The site on this target, a gamma-glutamylcyclotransferase family protein from Chlorobiales, mixes greasy side chains with acidic and basic ones, many of them on loops. A binder has to cover the nonpolar patches without stranding the polar groups between them. All structures and binding effects here are model predictions, and experiments might disagree.

Target sequence: MMEKKSHLVFVYGTLMHGYHNHVLLEDAVFLGEAETVEKYRLTYTFFPMLTEPPEVHVKGELYQVDDEALANLDILEDIPHLYQRKKIPIQINQEKHLAWVYVYTTGEGLYEIPTGNYRDVRPRNFS

Starting binder, 65 residues with two helices facing the target: MRTKKELRILIRYTKKQITLMGKNIRHMRRKGNLSPEEEQLYEDTVEEYKEAVEFLYELKKELKQ

This is the structural model for those sequences.
């Protein structure tokens, strides 16, 4: 059988560990806590939105997923109407990786996340 | 400020999230992988998103264009 492709995906919101959409990554390989190499604008209303212009390093999590998981993430993020996927440099422990990131295309959220970390405005960690 | 079209797309997305959360919670229950804390998180999030849909409809109704 042909070897299946794997993809790196950086998530910064409801797909992160402890959030309600994380189940879509239950079979993915968690590579670690990560951040964007470049700066972006991070805002939210009910979920986070990564946009231009550059303001903060966005904090999140890096995963390795297969083609099926990536397709399911695209469905979740309503590609191409609300979000688009872009390859963006992501950093773990000073090592850079190109990863897929869902970028919001139709505006921005009502509130800024000046730390770049969605957990700071929606702390949904399990105890 | 948002347009009516942008709010329609956002409402559709938010409703889709509610539907997917319902499917995901039932999936996790069948597998036995759902702690009481996780179940409460899903239920609270569904209610939050239902309120979000109501808020977005109110916002859309206030737009003239």
């Amino acid at each position: 059988m042909m070897e299946k492709k794997s993809h790196l995906v950086f998530v910064y919101g409801t797909l992160m560990h402890g959030y309600h959409n994380h189940v879509l990554l239950e079979d993915a390989v968690f590579l670690g806590e990560a951040e964007t190499v470049e700066k972006y604008r991070l805002t939210y209303t009910f979920f986070p939105m990564l946009t231009e212009p550059p303001e903060v390093h966005v904090k999140g999590e890096l995963y390795q997923v297969d083609d099926e998981a990536l397709a399911n993430l695209d469905i979740l993020e309503d590609i191409p109407h609300l979000y688009q996927r872009k390859k963006i440099p992501i950093q773990i422990n000073q090592e850079k990786h190109l990863a897929w990131v869902y970028v919001y295309t139709t505006g921005e959220g009502l509130y800024e996340i000046p730390t770049g970390n969605y957990r700071d405005v929606r702390p949904r960690n399990f105890s | 400020m948002r347009t009516k079209k942008e709010l329609r797309i956002l409402i559709r997305y938010t409703k889709k999230q509610i539907t997917l959360m319902g499917k995901n919670i039932r999936h996790m229950r069948r597998k036995g992988n759902l702690s009481p804390e996780e179940e409460q998180l899903y239920e609270d999030t569904v209610e939050e998103y239902k309120e979000a849909v109501e808020f977005l409809y109110e916002l859309k109704k206030e737009l003239k264009q």

Each mutant is made from the incumbent, the best design so far, and compared with it.

## Mutant 1: Y13R

The binder's Tyr13, on helix 1, touches the target's Phe47, Glu77, Asp78, Leu82 and Tyr83 and hydrogen-bonds to Glu77. Judged against the incumbent, the Y13R variant's predicted hold is looser. The model cannot place it reliably. Arginine could pair with the acids, but probably replaces the ring's nonpolar surface poorly.

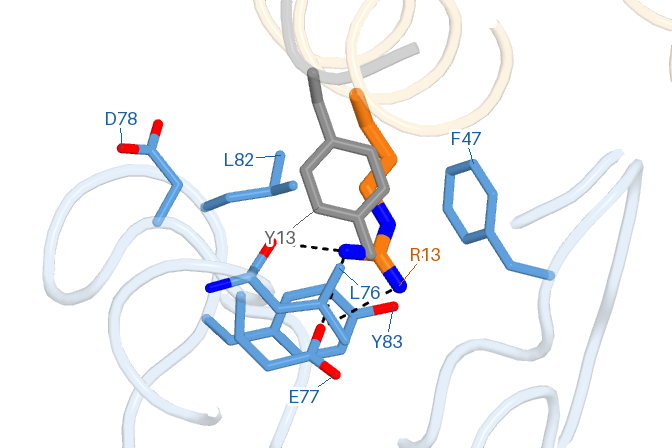
Y13R near target Phe47, Glu77, Leu82 and Tyr83, with the old side chain gray, the new one orange and target residues blue. Dashes in these pictures mark polar contacts in a single prediction; a bond that most other predictions lack is treated as absent in the text.

## Mutant 2: F55Q

On helix 2, the binder's Phe55 rests against the target's Phe46. With F55Q present, the binder's hold is expected to loosen. No trustworthy arrangement emerges, and a polar amide is presumably a poorer partner for that ring.

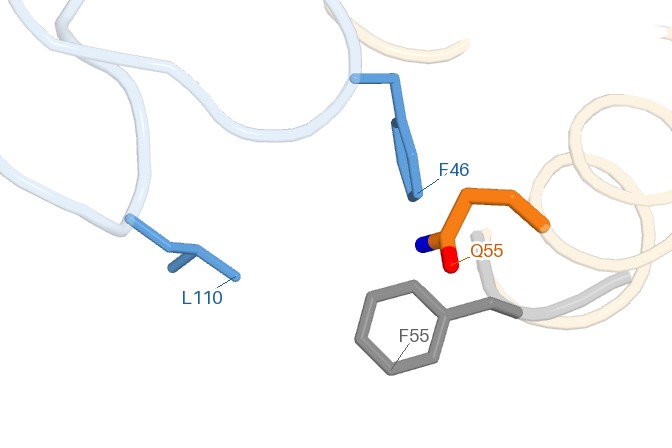
F55Q, overlaid on the earlier pose, with target Phe46 and Leu110.

## Mutant 3: Q17E

The binder's Gln17, on helix 1, hydrogen-bonds to the target's Asn21 and Leu76 backbone. Once Q17E is made, the binder is predicted to bind far more loosely. Its placement becomes uncertain. Glutamate keeps the shape but adds charge and cannot donate a hydrogen bond, as a backbone carbonyl would require.

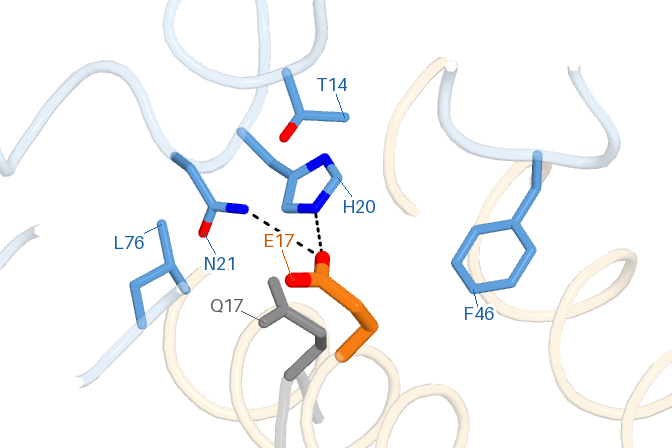
Q17E with target His20, Asn21 and Leu76.

## Mutant 4: K31I

Late in helix 1, the binder's Lys31 forms a salt bridge with the target's Glu26. The K31I change decreases computed affinity. The resulting complex is too uncertain to read, though losing the charge pair is a plausible cause.

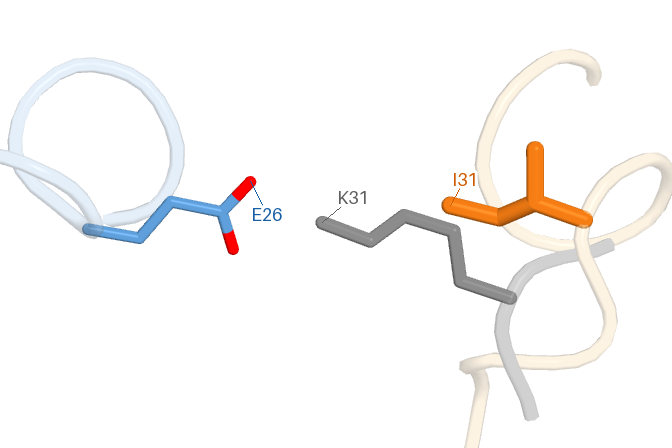
K31I with target Glu26.

## Mutant 5: L20I

The binder's Leu20, on helix 1, lies against the target's Leu76. The binder bearing L20I is predicted to engage the target more tightly than the incumbent does. Ile20 keeps that contact, and the binder's Leu41 now reaches the target's Asn125. Branching closer to the backbone may seat the helix better, though the contacts say little. L20I is carried forward.

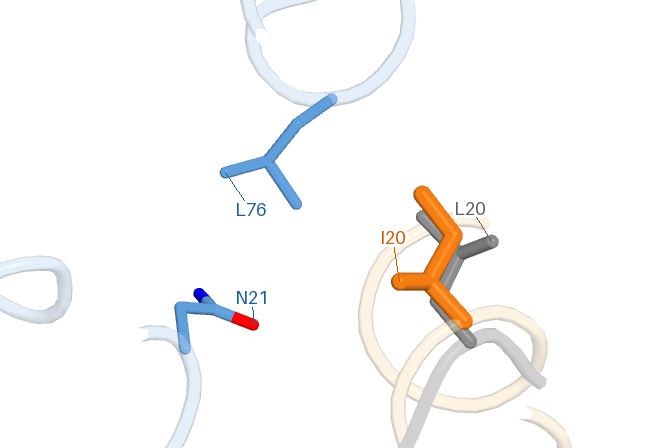
L20I with target Asn21 and Leu76.

## Mutant 6: K31E

The binder's Lys31 still pairs with the target's Glu26. Against the incumbent, the K31E variant's modelled hold is far looser. Glu31 finds no lasting partner, the binder's His27 loses its hydrogen bond to Glu26, and its Met28 leaves the target's Val23. Repulsion between the acids likely pushes this end away.

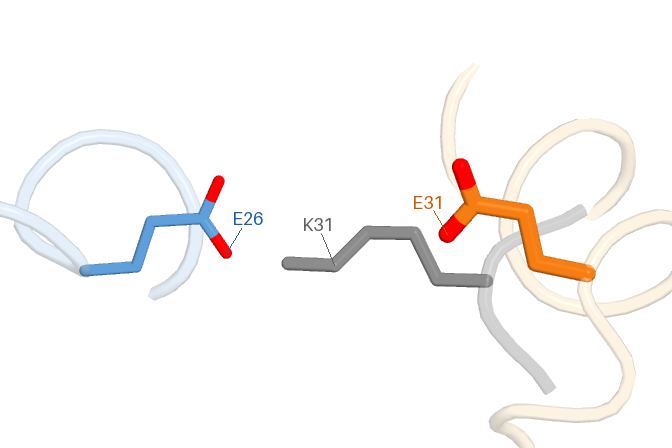
K31E with target Glu26.

## Mutant 7: A52T

The binder's Ala52, on helix 2, touches the target's Phe46. Provided A52T is present, the predicted hold loosens. Thr52 still meets Phe46, but the binder's Phe55 trades that ring for the target's Leu110. The added bulk seems to disturb the fit around Phe46.

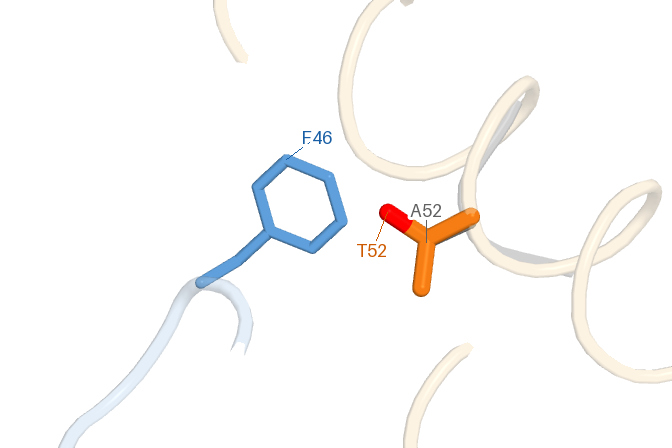
A52T with target Phe46.

## Mutant 8: N24Q

The binder's Asn24, on helix 1, sits against the target's Val23. With N24Q in place, the binder is expected to bind more loosely. Gln24 reaches the target's His20 and hydrogen-bonds to its backbone, but the binder moves, and its Tyr13 leaves the target's Asp78 and Tyr83. The new bond apparently fails to repay those losses.

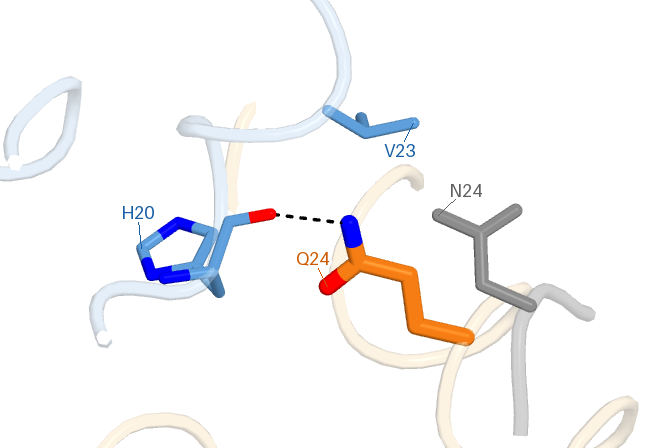
N24Q with target His20 and Val23, the old binder overlaid on the new pose.

## Mutant 9: I9A

Early in helix 1, the binder's Ile9 touches the target's His81 and Leu82. The I9A change greatly increases predicted affinity. Ala9 keeps only Leu82, while the binder's Glu6 gains a hydrogen bond to the target's Tyr104 and contact with Thr106, and its Arg12 settles against the target's Asp78. Some contacts elsewhere lapse, but the smaller side chain probably lets this end of the helix sit closer. I9A joins L20I in the incumbent.

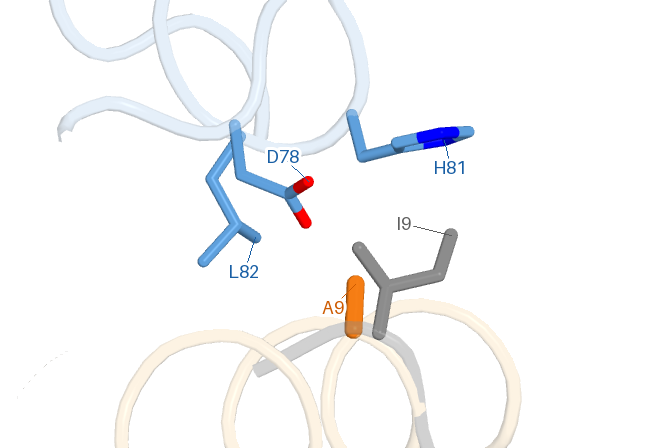
I9A with target Asp78, His81 and Leu82.

## Mutant 10: Y13R

In this background, the binder's Tyr13 touches the target's Phe47, Leu82 and Tyr83 and still hydrogen-bonds to Glu77. The binder bearing Y13R is predicted to engage far less tightly than the incumbent. Again the model finds no dependable placement, suggesting that the ring remains essential.

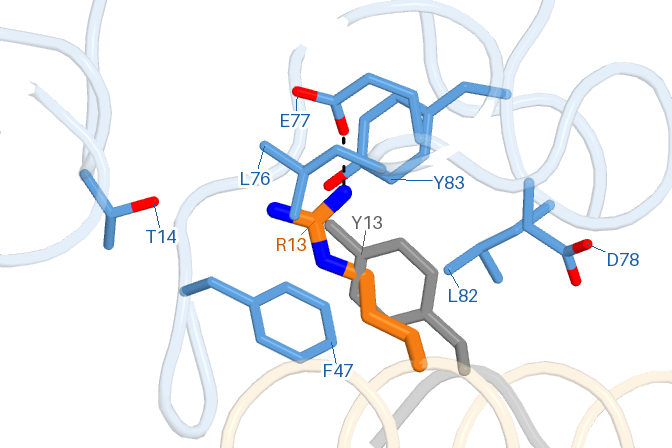
Y13R with target Phe47, Glu77, Leu82 and Tyr83.

## Mutant 11: E48D

The binder's Glu48, on helix 2, forms salt bridges with the target's Arg122 and Arg124. Compared with the incumbent, the E48D variant has a looser computed hold. Asp48 loses both arginines and only grazes the target's Ser127. The charge is unchanged, so the missing methylene probably leaves it short of its partners.

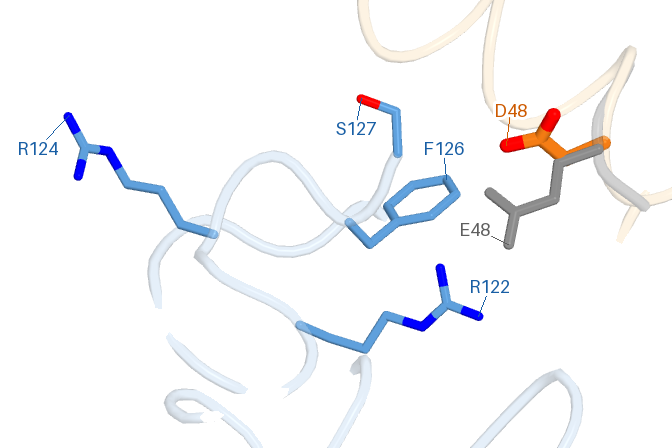
E48D with target Arg122, Arg124 and Ser127.

## Mutant 12: Q17D

The binder's Gln17 still links the target's Asn21 and Leu76 backbone. With Q17D present, the hold is expected to loosen sharply. Asp17 hydrogen-bonds to the target's His20 and Asn21 but loses Leu76, and the binder repositions. Both acids tried here lack the amide's donor, a likely shared fault.

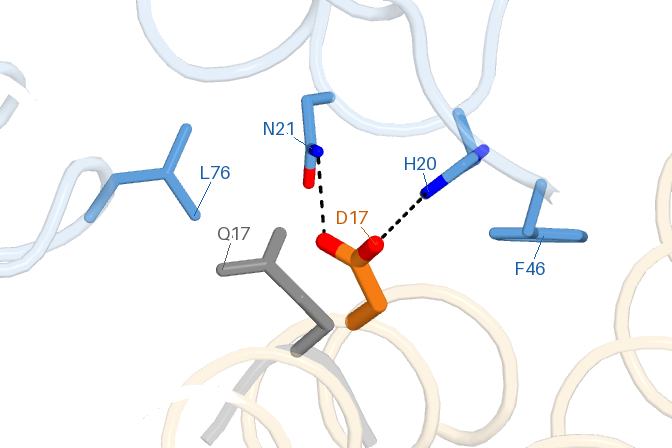
Q17D with target His20, Asn21 and Leu76.

## Mutant 13: Y13V

The binder's Tyr13 spans the target's Phe47, Glu77, Leu82 and Tyr83. Once Y13V is made, the binder is predicted to bind far more loosely. Val13 keeps Phe47 and Leu82 but loses Glu77 and Tyr83, and the binder slides. Together with the arginine results, this suggests the position needs both a broad ring and a polar tip.

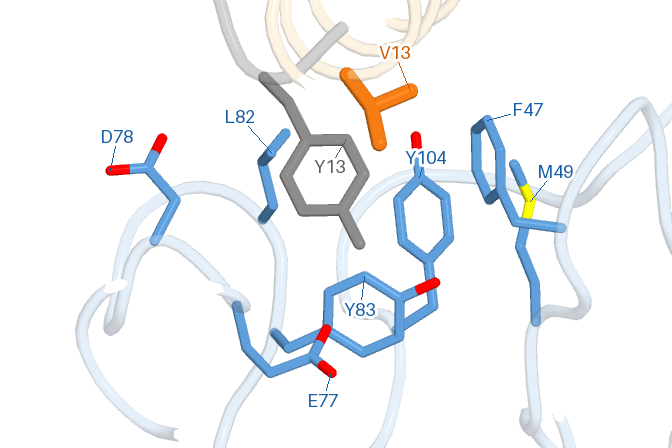
Y13V with target Phe47, Glu77, Leu82 and Tyr83.

## Mutant 14: F55Y

The binder's Phe55 lies against the target's Phe46. The F55Y change greatly decreases modelled affinity. Tyr55 touches the target's Thr45 and Phe46, but the binder reorients and its Glu6 loses the hydrogen bond to the target's Tyr104. As with glutamine, added polarity seems unwelcome, even with the ring retained.

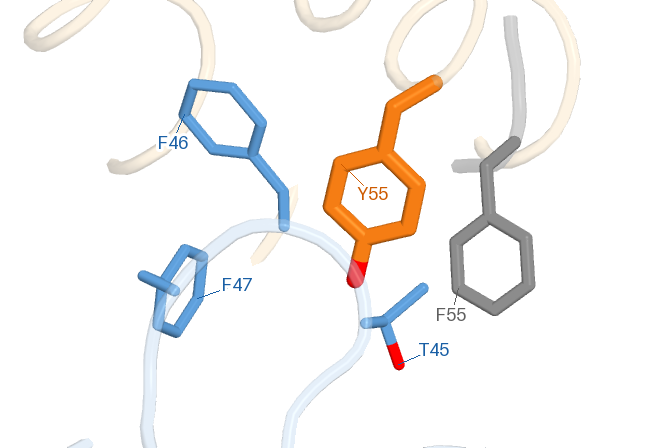
F55Y with target Thr45, Phe46 and Phe47, the old binder overlaid on the new pose.

## Mutant 15: K31P

In the incumbent, the binder's Lys31 only brushes the target's Glu26. The binder bearing K31P is expected to engage far less tightly. Pro31 makes no persistent contact, and the binder sits differently. Like the other replacements, proline removes the positive charge, but it may also distort the helix, since it lacks a backbone NH.

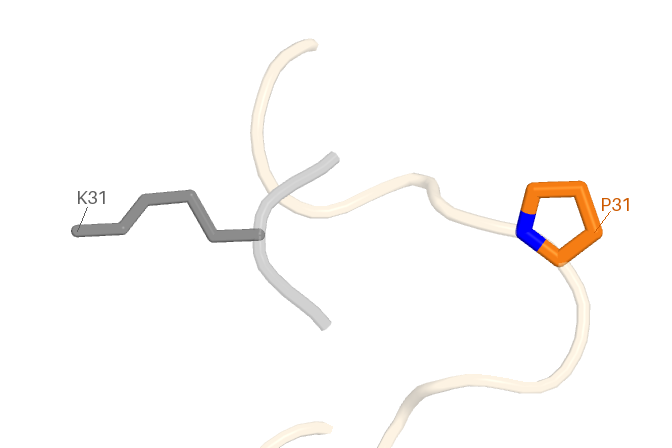
Close-up of K31P, the old binder overlaid on the new pose.

## Mutant 16: K5E

Near the start of helix 1, the binder's Lys5 has no consistent target partner. Judged against the incumbent, the K5E variant's predicted hold is far looser. Glu5 has no partner either, yet the binder moves and its Tyr13 loses contact with the target's Glu77. Local contacts do not explain this, though overall charge may matter.

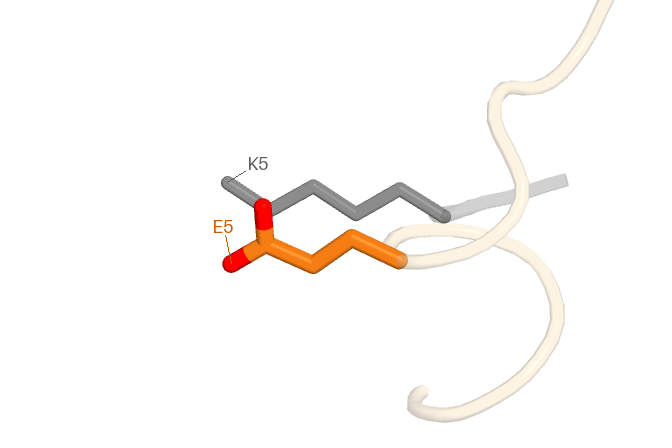
Close-up of K5E.

## What the target wants

The best design is L20I/I9A, predicted to bind far better than the start, with a confidently modelled interface.

Final sequence: MRTKKELRALIRYTKKQITIMGKNIRHMRRKGNLSPEEEQLYEDTVEEYKEAVEFLYELKKELKQ

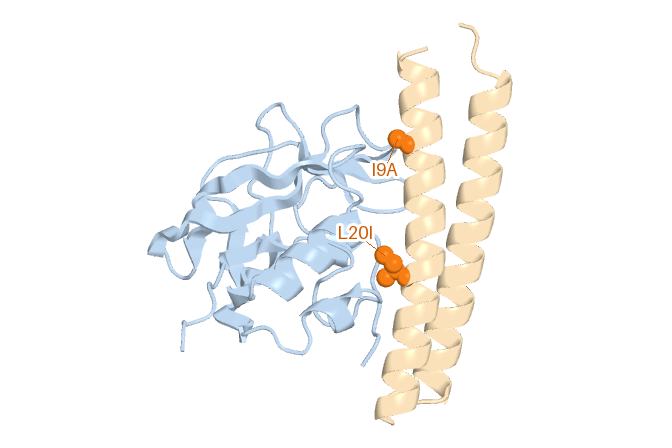
The final complex, with the target pale blue, the binder pale orange and the changed side chains as orange spheres.

On binder helix 1, the predictions favor tyrosine at 13, covering the target's Phe47, Leu82 and Tyr83 while bonding to Glu77, and glutamine at 17, bridging the target's Asn21 and Leu76 backbone. Around these, they favor small alanine at 9 beside the target's Leu82, isoleucine at 20 against its Leu76, and short asparagine at 24 against its Val23.

On helix 2, they favor alanine at 52 and phenylalanine at 55 around the target's Phe46, with glutamate at 48 to reach its Arg122 and Arg124.

They disfavor acids at binder positions 5, 17 and 31, arginine or valine at 13, polar groups at 55, extra bulk at 9, 24 or 52, and a shortened acid at 48. Lysine is preferred at 5 and 31, even though neither makes a firm contact in the final model.